# Side-chain swaps in a nanobody against glutaredoxin

The target is a bacterial glutaredoxin.

Target sequence: MNAKVIVYSTPSCPWCKRAKDYFKTNGIPFKDFDVSKDKAKAEEMVKKSGQMGVPVITIGSQVIVGFDKSKIDNLLGIH

Starting nanobody, numbered sequentially along the chain: EVQLLESGGGEVQPGGSLRLSCAASGFTISKRSVSWYRQAPGKQREWVSTIRSDGYTLYAESVKGRFTISRDNAKNTLYLQMSSLRAEDTAVYYCARPQGDDEFFHPGEELVWGQGTLVTVKP

Predicted complex (target, then binder):
Amino acid sequence: MNAKVIVYSTPSCPWCKRAKDYFKTNGIPFKDFDVSKDKAKAEEMVKKSGQMGVPVITIGSQVIVGFDKSKIDNLLGIH
Amino acid sequence: EVQLLESGGGEVQPGGSLRLSCAASGFTISKRSVSWYRQAPGKQREWVSTIRSDGYTLYAESVKGRFTISRDNAKNTLYLQMSSLRAEDTAVYYCARPQGDDEFFHPGEELVWGQGTLVTVKP
């Protein structure tokens, strides 16, 4: 089963936790990559987002910096 | 008190090179993620490069292959070696680190910034 949603996060990031909890609560499958440990995924994150902040969330080809719930809801069709 | 002081800016012709320095005090540079940012006139400040505490380096796509971030832990100093400079590299360059202990910063978290050093690539 392929996740349409990818989260780039660190364990100490409160907004990363809030984003992942939101996806879990809404039954949205996602992949989570710990960029503090996975150097290849850290490279991927900065290439996609152009910046070092977490979370970075991708939905398909869309790149969202931070937990922008409004934009995420629109992209996923959540009311 | 954490402080960052940039130097090494100046005027250079297209294709030229400069090395920027950032002297850090109040923390050990090798134990933190430290970064270079730049701000061109009339534009938002943008991320350029980061060296993580473990020495792993990351670059914005616009500077990859032309800029090299490094540090001298004995001198507690961050460097940015810039080559193949272009007009669009003209900016005030800032070094920065997150206020917290994380390698990455979080939304709404302020960074600790230096005062900046001006790099001008002549047209």

All structures and binding changes here come from a model's prediction of each variant's interface, not from measurement.

## Phe105 to Leu

The starting nanobody is the first template, the best design so far on which each swap is made. Its CDR3 residue Phe105 rests against target Met52 and Gly53 and forms a backbone-to-backbone hydrogen bond with target Val54.

The Phe105 to Leu mutant should bind the target far more avidly than the template, and takes its place. Leu105 keeps the Val54 bond and adds a backbone bond to Met52, while the salt bridge from binder Lys64 to target Glu43 disappears. Removing the ring may let the two backbones pair more closely.

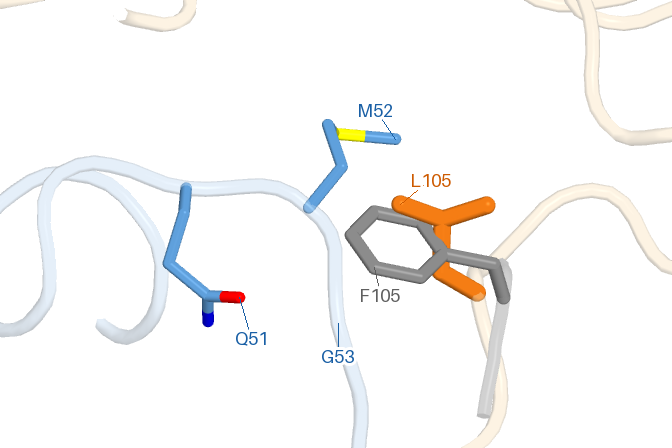
Phe105 to Leu, with the old side chain in gray, the new in orange, and target Gln51, Met52 and Gly53 in blue. In every panel, a dashed line is a polar contact in that particular model; the description keeps to bonds found in a majority of the models.

## Phe104 to Ile

Next door in CDR3, Phe104 sits in a largely hydrophobic pocket formed by target Thr10, Val35, Met45, Met52 and Val54.

If you swap Phe104 to Ile, predicted binding goes down sharply, so Phe stays. The model cannot place this mutant reliably, leaving its contacts unknown. A shorter, branched side chain plausibly fails to fill the space that a flat ring occupies.

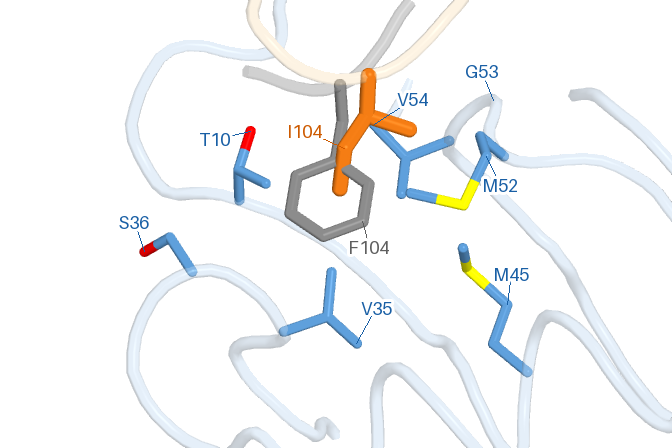
Phe104 to Ile, among target residues including Thr10, Val35, Met45, Met52 and Val54.

## Ser33 to Trp

Ser33, in CDR1, only grazes target Met52.

Ser33 to Trp probably impairs binding severely, and is dropped. Despite its size, the tryptophan finds no lasting contact with the target. It may crowd the neighboring binder loops, although the contacts do not establish this.

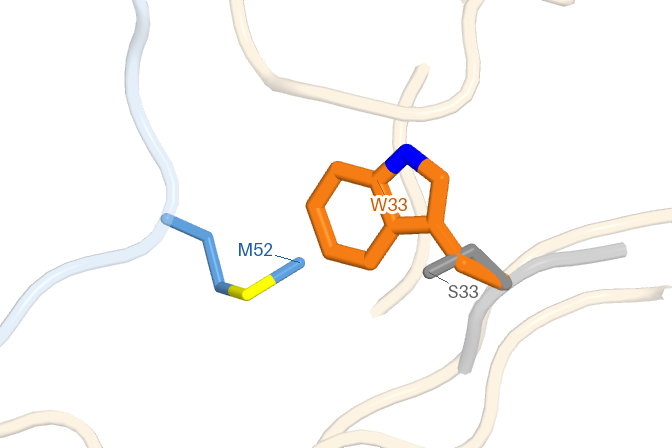
Ser33 to Trp, shown with target Met52.

## Tyr56 to Thr

In CDR2, Tyr56 lies against target Lys39 and Glu43 and forms a hydrogen bond with the glutamate.

The Tyr56 to Thr mutant is predicted to be little different from the template in binding, and Tyr is retained. Threonine merely brushes Lys39, but binder Lys64 regains its salt bridge with Glu43, which may offset some of the lost contact.

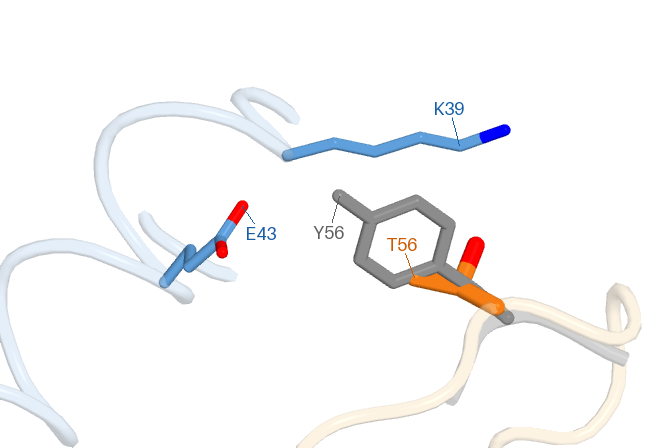
Tyr56 to Thr, beside target Lys39 and Glu43.

## Thr57 to Lys

Thr57, also in CDR2, has only marginal contact with target Glu43.

The modelled grip of the Thr57 to Lys mutant neither tightens nor loosens appreciably, so the template stands. Lysine is just as peripheral and forms no salt bridge with Glu43. Placing an opposite charge nearby is apparently not enough to make a pair.

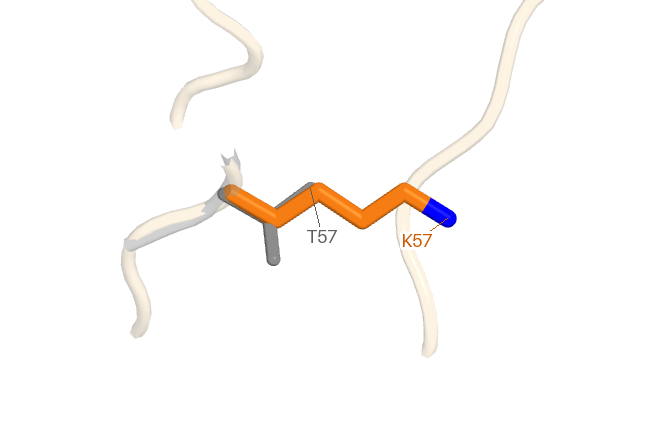
Thr57 to Lys, with no target residue close enough to draw.

## Asp102 to Gly

Asp102, in CDR3, forms a hydrogen bond with target Ser12.

The Asp102 to Gly mutant's affinity is estimated to be lower than the template's, and the swap is discarded. Glycine makes no persistent contact with the target. The lost bond need not be the cause: glycine also frees the backbone, and a more flexible CDR3 may cost more to hold in its binding shape.

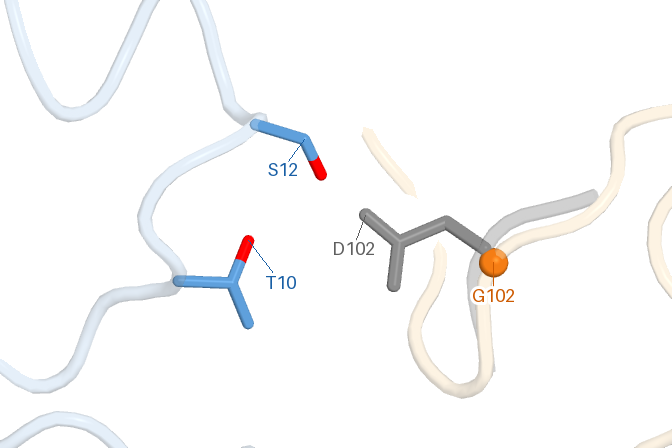
Asp102 to Gly, near target Thr10 and Ser12.

## Arg52 to Gly

The binder's Arg52, in CDR2, donates a hydrogen bond to the backbone of target Ser36, but also brings its positive charge close to that of target Lys39.

The Arg52 to Gly mutant should bind less avidly than the template, and is not kept. Position 52 loses its hold on the target, although binder Leu58 now reaches target Ala42. Any relief from charge repulsion seems to be outweighed by leaving the site empty.

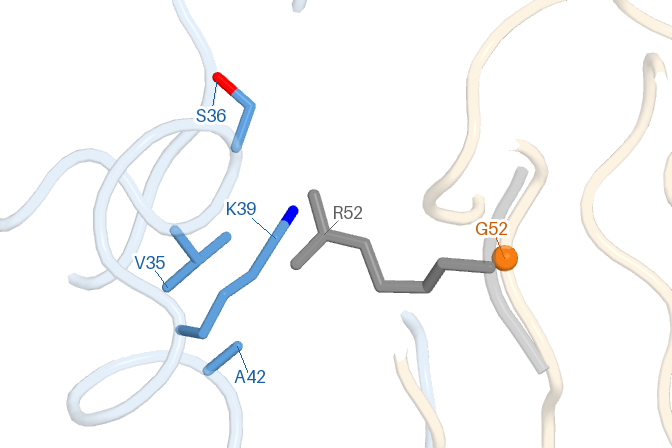
Arg52 to Gly, with target Val35, Ser36, Lys39 and Ala42.

## Leu58 to Trp

Leu58, in CDR2, nestles against target Glu43 and Met52.

If you swap Leu58 to Trp, computed binding drops steeply, so Leu remains. No dependable arrangement of the complex emerges. A likely explanation is that the rigid indole is too large for a space that accommodates leucine.

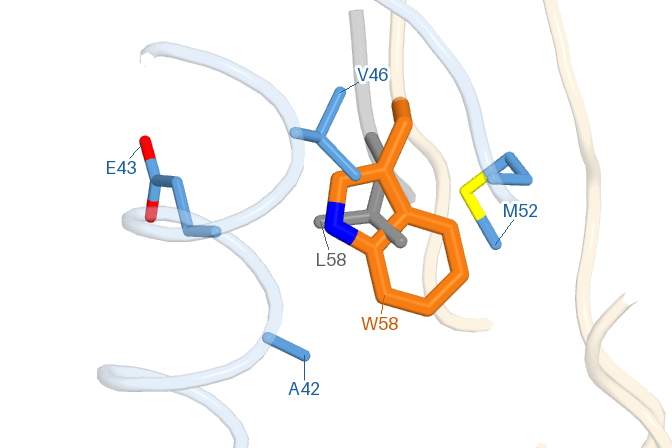
Leu58 to Trp, with target Ala42, Glu43, Val46 and Met52.

## Asp101 to Ser

Asp101 belongs to CDR3 but has no consistent contact with the target.

Asp101 to Ser probably makes no real difference to binding, and the template is unchanged. Serine does not engage the target either, which suggests that the interface has little use for the negative charge here.

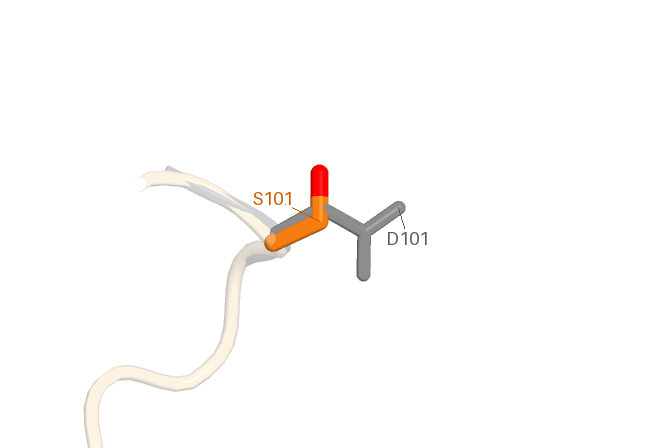
Asp101 to Ser, with no target residue within drawing range.

## Tyr56 to Leu

The template still has Tyr56 in CDR2, leaning on target Lys39 and Glu43 and hydrogen bonded to the latter.

The Tyr56 to Leu mutant is predicted to be a weaker binder than the template, and is set aside. Leucine keeps the Lys39 contact but loses Glu43, while the hydrogen bond from binder Arg52 shifts from the backbone of target Ser36 to that of Val35. Unlike the threonine mutant, this one gains no Lys64 salt bridge to make up for the loss at Glu43, which may explain the difference.

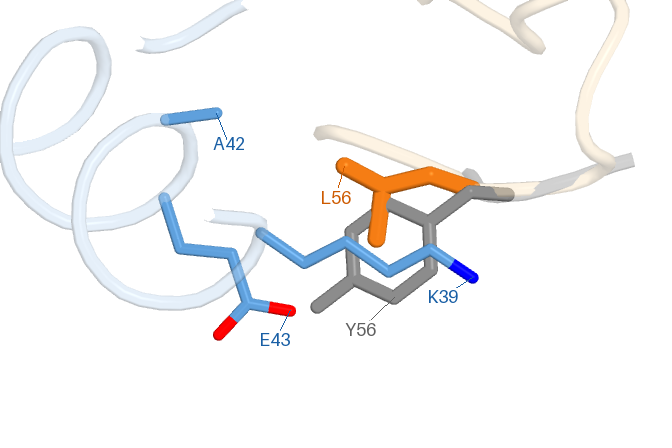
Tyr56 to Leu, beside target Lys39, Ala42 and Glu43.

## Arg52 to Leu

Arg52 of CDR2, as before, bonds to the backbone of target Ser36 while sitting near the like charge of target Lys39.

The predicted grip of the Arg52 to Leu mutant tightens, and it becomes the template. Leu52 gives up the hydrogen bond and settles against Lys39, and binder Leu58 gains contact with target Ala42. Glycine also removes the charge and brings the Ala42 contact, so leucine's advantage probably lies in ending the repulsion while still filling the site. A lysine's long hydrocarbon stem can be a good partner for a nonpolar side chain.

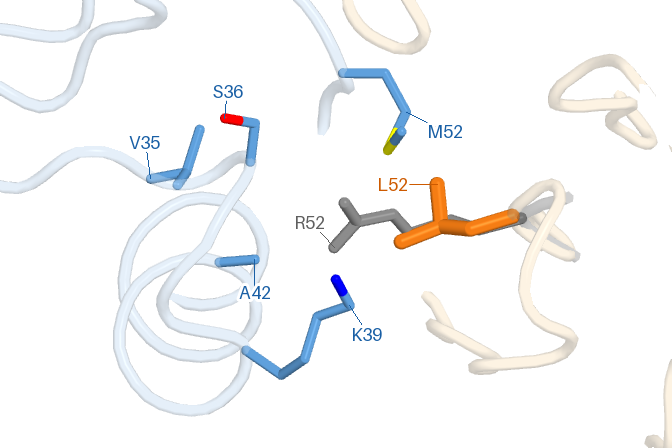
Arg52 to Leu, with target Val35, Ser36, Lys39, Ala42 and Met52.

## Asp102 to Thr

In the new template, Asp102 of CDR3 touches target Thr10 and forms hydrogen bonds with both Thr10 and Ser12.

The Asp102 to Thr mutant's affinity is estimated to be close to the template's, and Asp stays. Threonine keeps none of these contacts steadily, so they appear dispensable. The penalty predicted for glycine is therefore more plausibly a matter of loop flexibility.

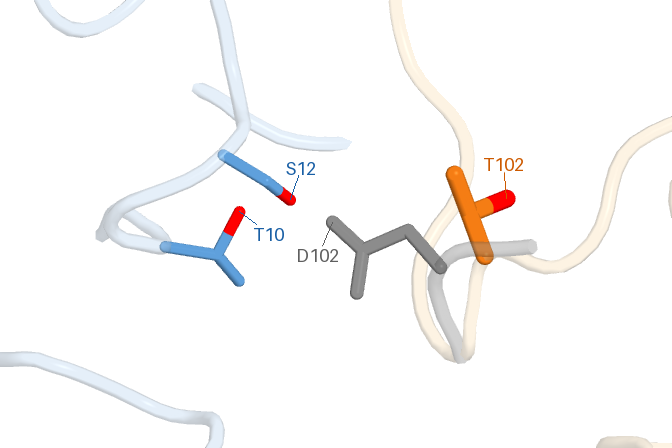
Asp102 to Thr, near target Thr10 and Ser12.

## Pro107 to Gln

Pro107, further along CDR3, lies against target Trp15 and Pro55.

The Pro107 to Gln mutant should bind more avidly than the template, and is carried forward. Gln107 keeps the Trp15 contact, trades Pro55 for target Gly66, pairs backbone to backbone with target Val54, and forms a hydrogen bond to the backbone of target Phe67. Elsewhere in the binder, His106 meets target Pro14, Lys64 recovers its bridge to Glu43, and Leu58 leaves Ala42.

Proline has no backbone NH to donate. Glutamine supplies one along with a polar side chain, and the gain probably comes from the extended hydrogen bonding to the target's loops.

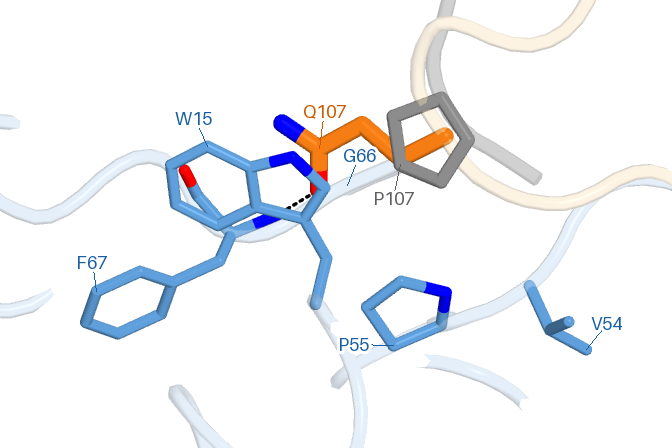
Pro107 to Gln, with target Trp15, Val54, Pro55, Gly66 and Phe67.

## Tyr59 to Lys

Tyr59, in CDR2, makes only glancing contact with target Val46.

If you swap Tyr59 to Lys, predicted binding stays put, and so does the template. Lysine likewise just skims Val46. Binder Leu58 picks up target Ala42 as Lys64 loses its bridge to Glu43, but position 59 itself seems too peripheral to matter much.

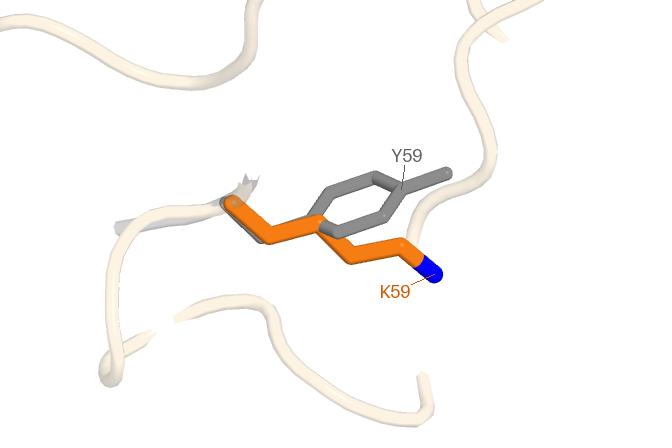
Tyr59 to Lys, with no target residue near enough to show.

## Leu52 to Met

Leu52, now part of CDR2, rests on target Lys39.

Leu52 to Met probably leaves binding much as it is, so Leu is kept. Methionine lies against the same lysine. Both side chains are uncharged and similar in size, which appears to matter more here than their exact shape.

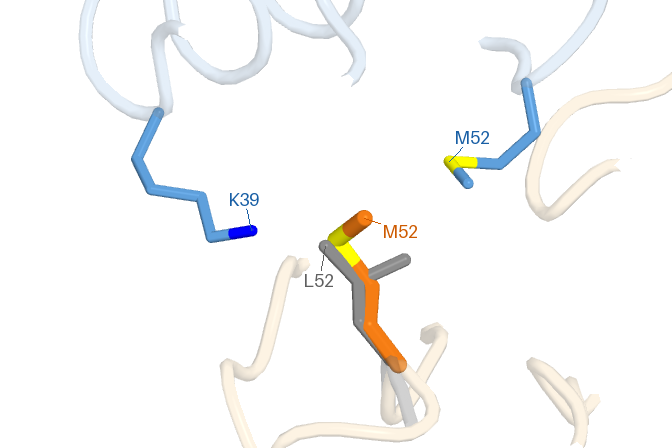
Binder Leu52 to Met, with the target's Lys39 and Met52.

## Phe104 to Tyr

The pocket around Phe104 of CDR3 now includes target Ala42 as well as Thr10, Val35, Met45, Met52 and Val54.

The Phe104 to Tyr mutant is expected to be much like the template in binding, and is not adopted. Tyrosine preserves all this packing and adds a hydrogen bond to the Val35 backbone. That bond may only repay the cost of taking the hydroxyl out of water. Set beside the isoleucine result, this points to the aromatic ring as the important feature.

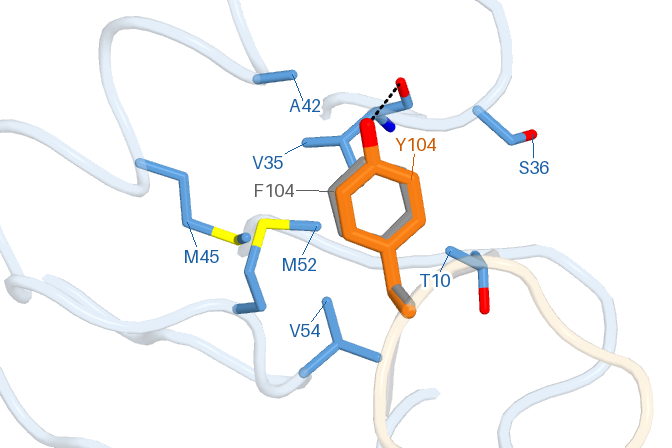
Phe104 to Tyr, among target residues including Thr10, Val35, Ala42, Met45, Met52 and Val54.

## Tyr56 to Phe

Tyr56 of CDR2 still contacts target Lys39 and Glu43, with a hydrogen bond to Glu43. Phenylalanine differs only in lacking the hydroxyl.

The computed grip of the Tyr56 to Phe mutant neither tightens nor loosens noticeably, and Tyr remains. The ring stays against both target residues, and binder Leu58 gains target Ala42. The hydrogen bond and the Lys64 salt bridge both vanish, suggesting that neither is essential while a ring covers Glu43.

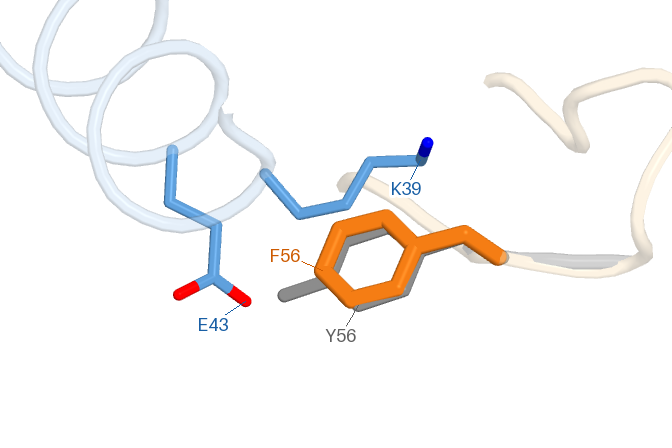
Tyr56 to Phe, beside target Lys39 and Glu43.

## Leu105 to Arg

Leu105, in CDR3, pairs its backbone with those of target Met52 and Val54.

The Leu105 to Arg mutant's affinity is estimated to be near the template's, so Leu stays. Arginine makes the same backbone bonds, though binder Lys64 loses its bridge to target Glu43. Since such different side chains perform alike, the earlier gain here probably owes more to removing phenylalanine than to anything special about leucine.

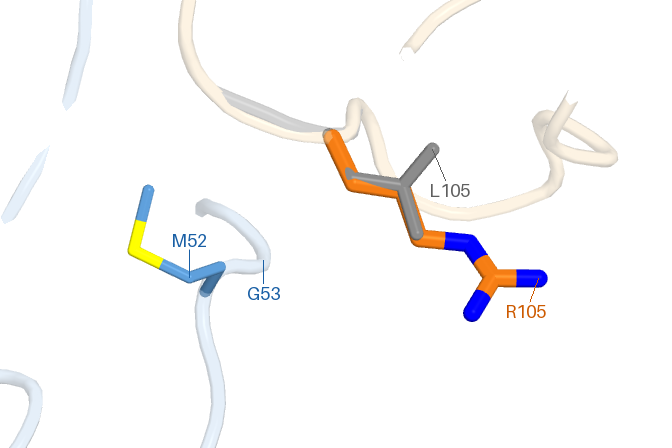
Leu105 to Arg, beside target Met52 and Gly53.

## The resulting design

The best design carries Phe105 to Leu, Arg52 to Leu and Pro107 to Gln. It is predicted to bind far more strongly than the starting nanobody, and its interface is modelled with confidence.

Final sequence: EVQLLESGGGEVQPGGSLRLSCAASGFTISKRSVSWYRQAPGKQREWVSTILSDGYTLYAESVKGRFTISRDNAKNTLYLQMSSLRAEDTAVYYCARPQGDDEFLHQGEELVWGQGTLVTVKP

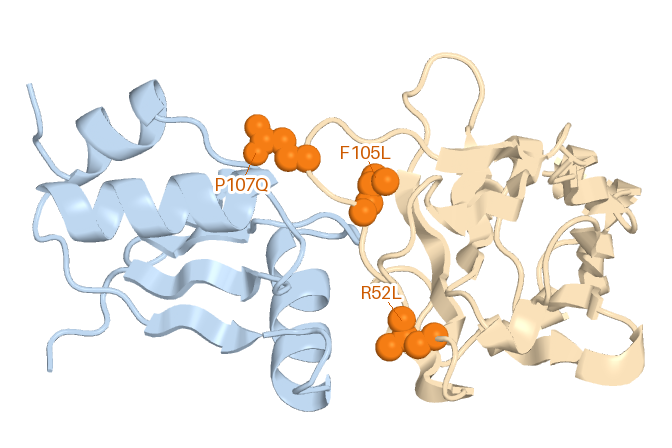
The final complex, with the target in pale blue, the binder in pale orange, and binder Leu52, Leu105 and Gln107 as orange spheres.

## What this target wants from a binder

In CDR3, the predictions favor an aromatic anchor followed by backbone pairing. Binder position 104 suits Phe or Tyr, filling the pocket around target Val35, Met45, Met52 and Val54. Position 105 suits a residue that lets its backbone bond with target Met52 and Val54, as Leu and Arg do. At 107, Gln is favored over Pro, apparently because it extends the bonding to the backbones of target Val54 and Phe67.

In CDR2, the predictions favor Leu or Met at 52 against target Lys39, and Leu at 58 against target Glu43 and Met52. Tyr or Phe at 56 covers Lys39 and Glu43, with Thr also tolerated. Binder Trp47 and Thr50 rest on target Met52, Asp54 pairs with Lys39, and His106 meets the target's Ser12 to Pro14 loop, but no swap tests their importance. Binder positions 57, 59 and 101 are indifferent to the swaps tried.

The largest predicted losses come from Trp at 33 or 58 and Ile at 104, and Phe at 105 is also strongly disfavored. Gly at 52 or 102 and Leu at 56 cost less but are still best avoided, as is Arg at 52 beside target Lys39.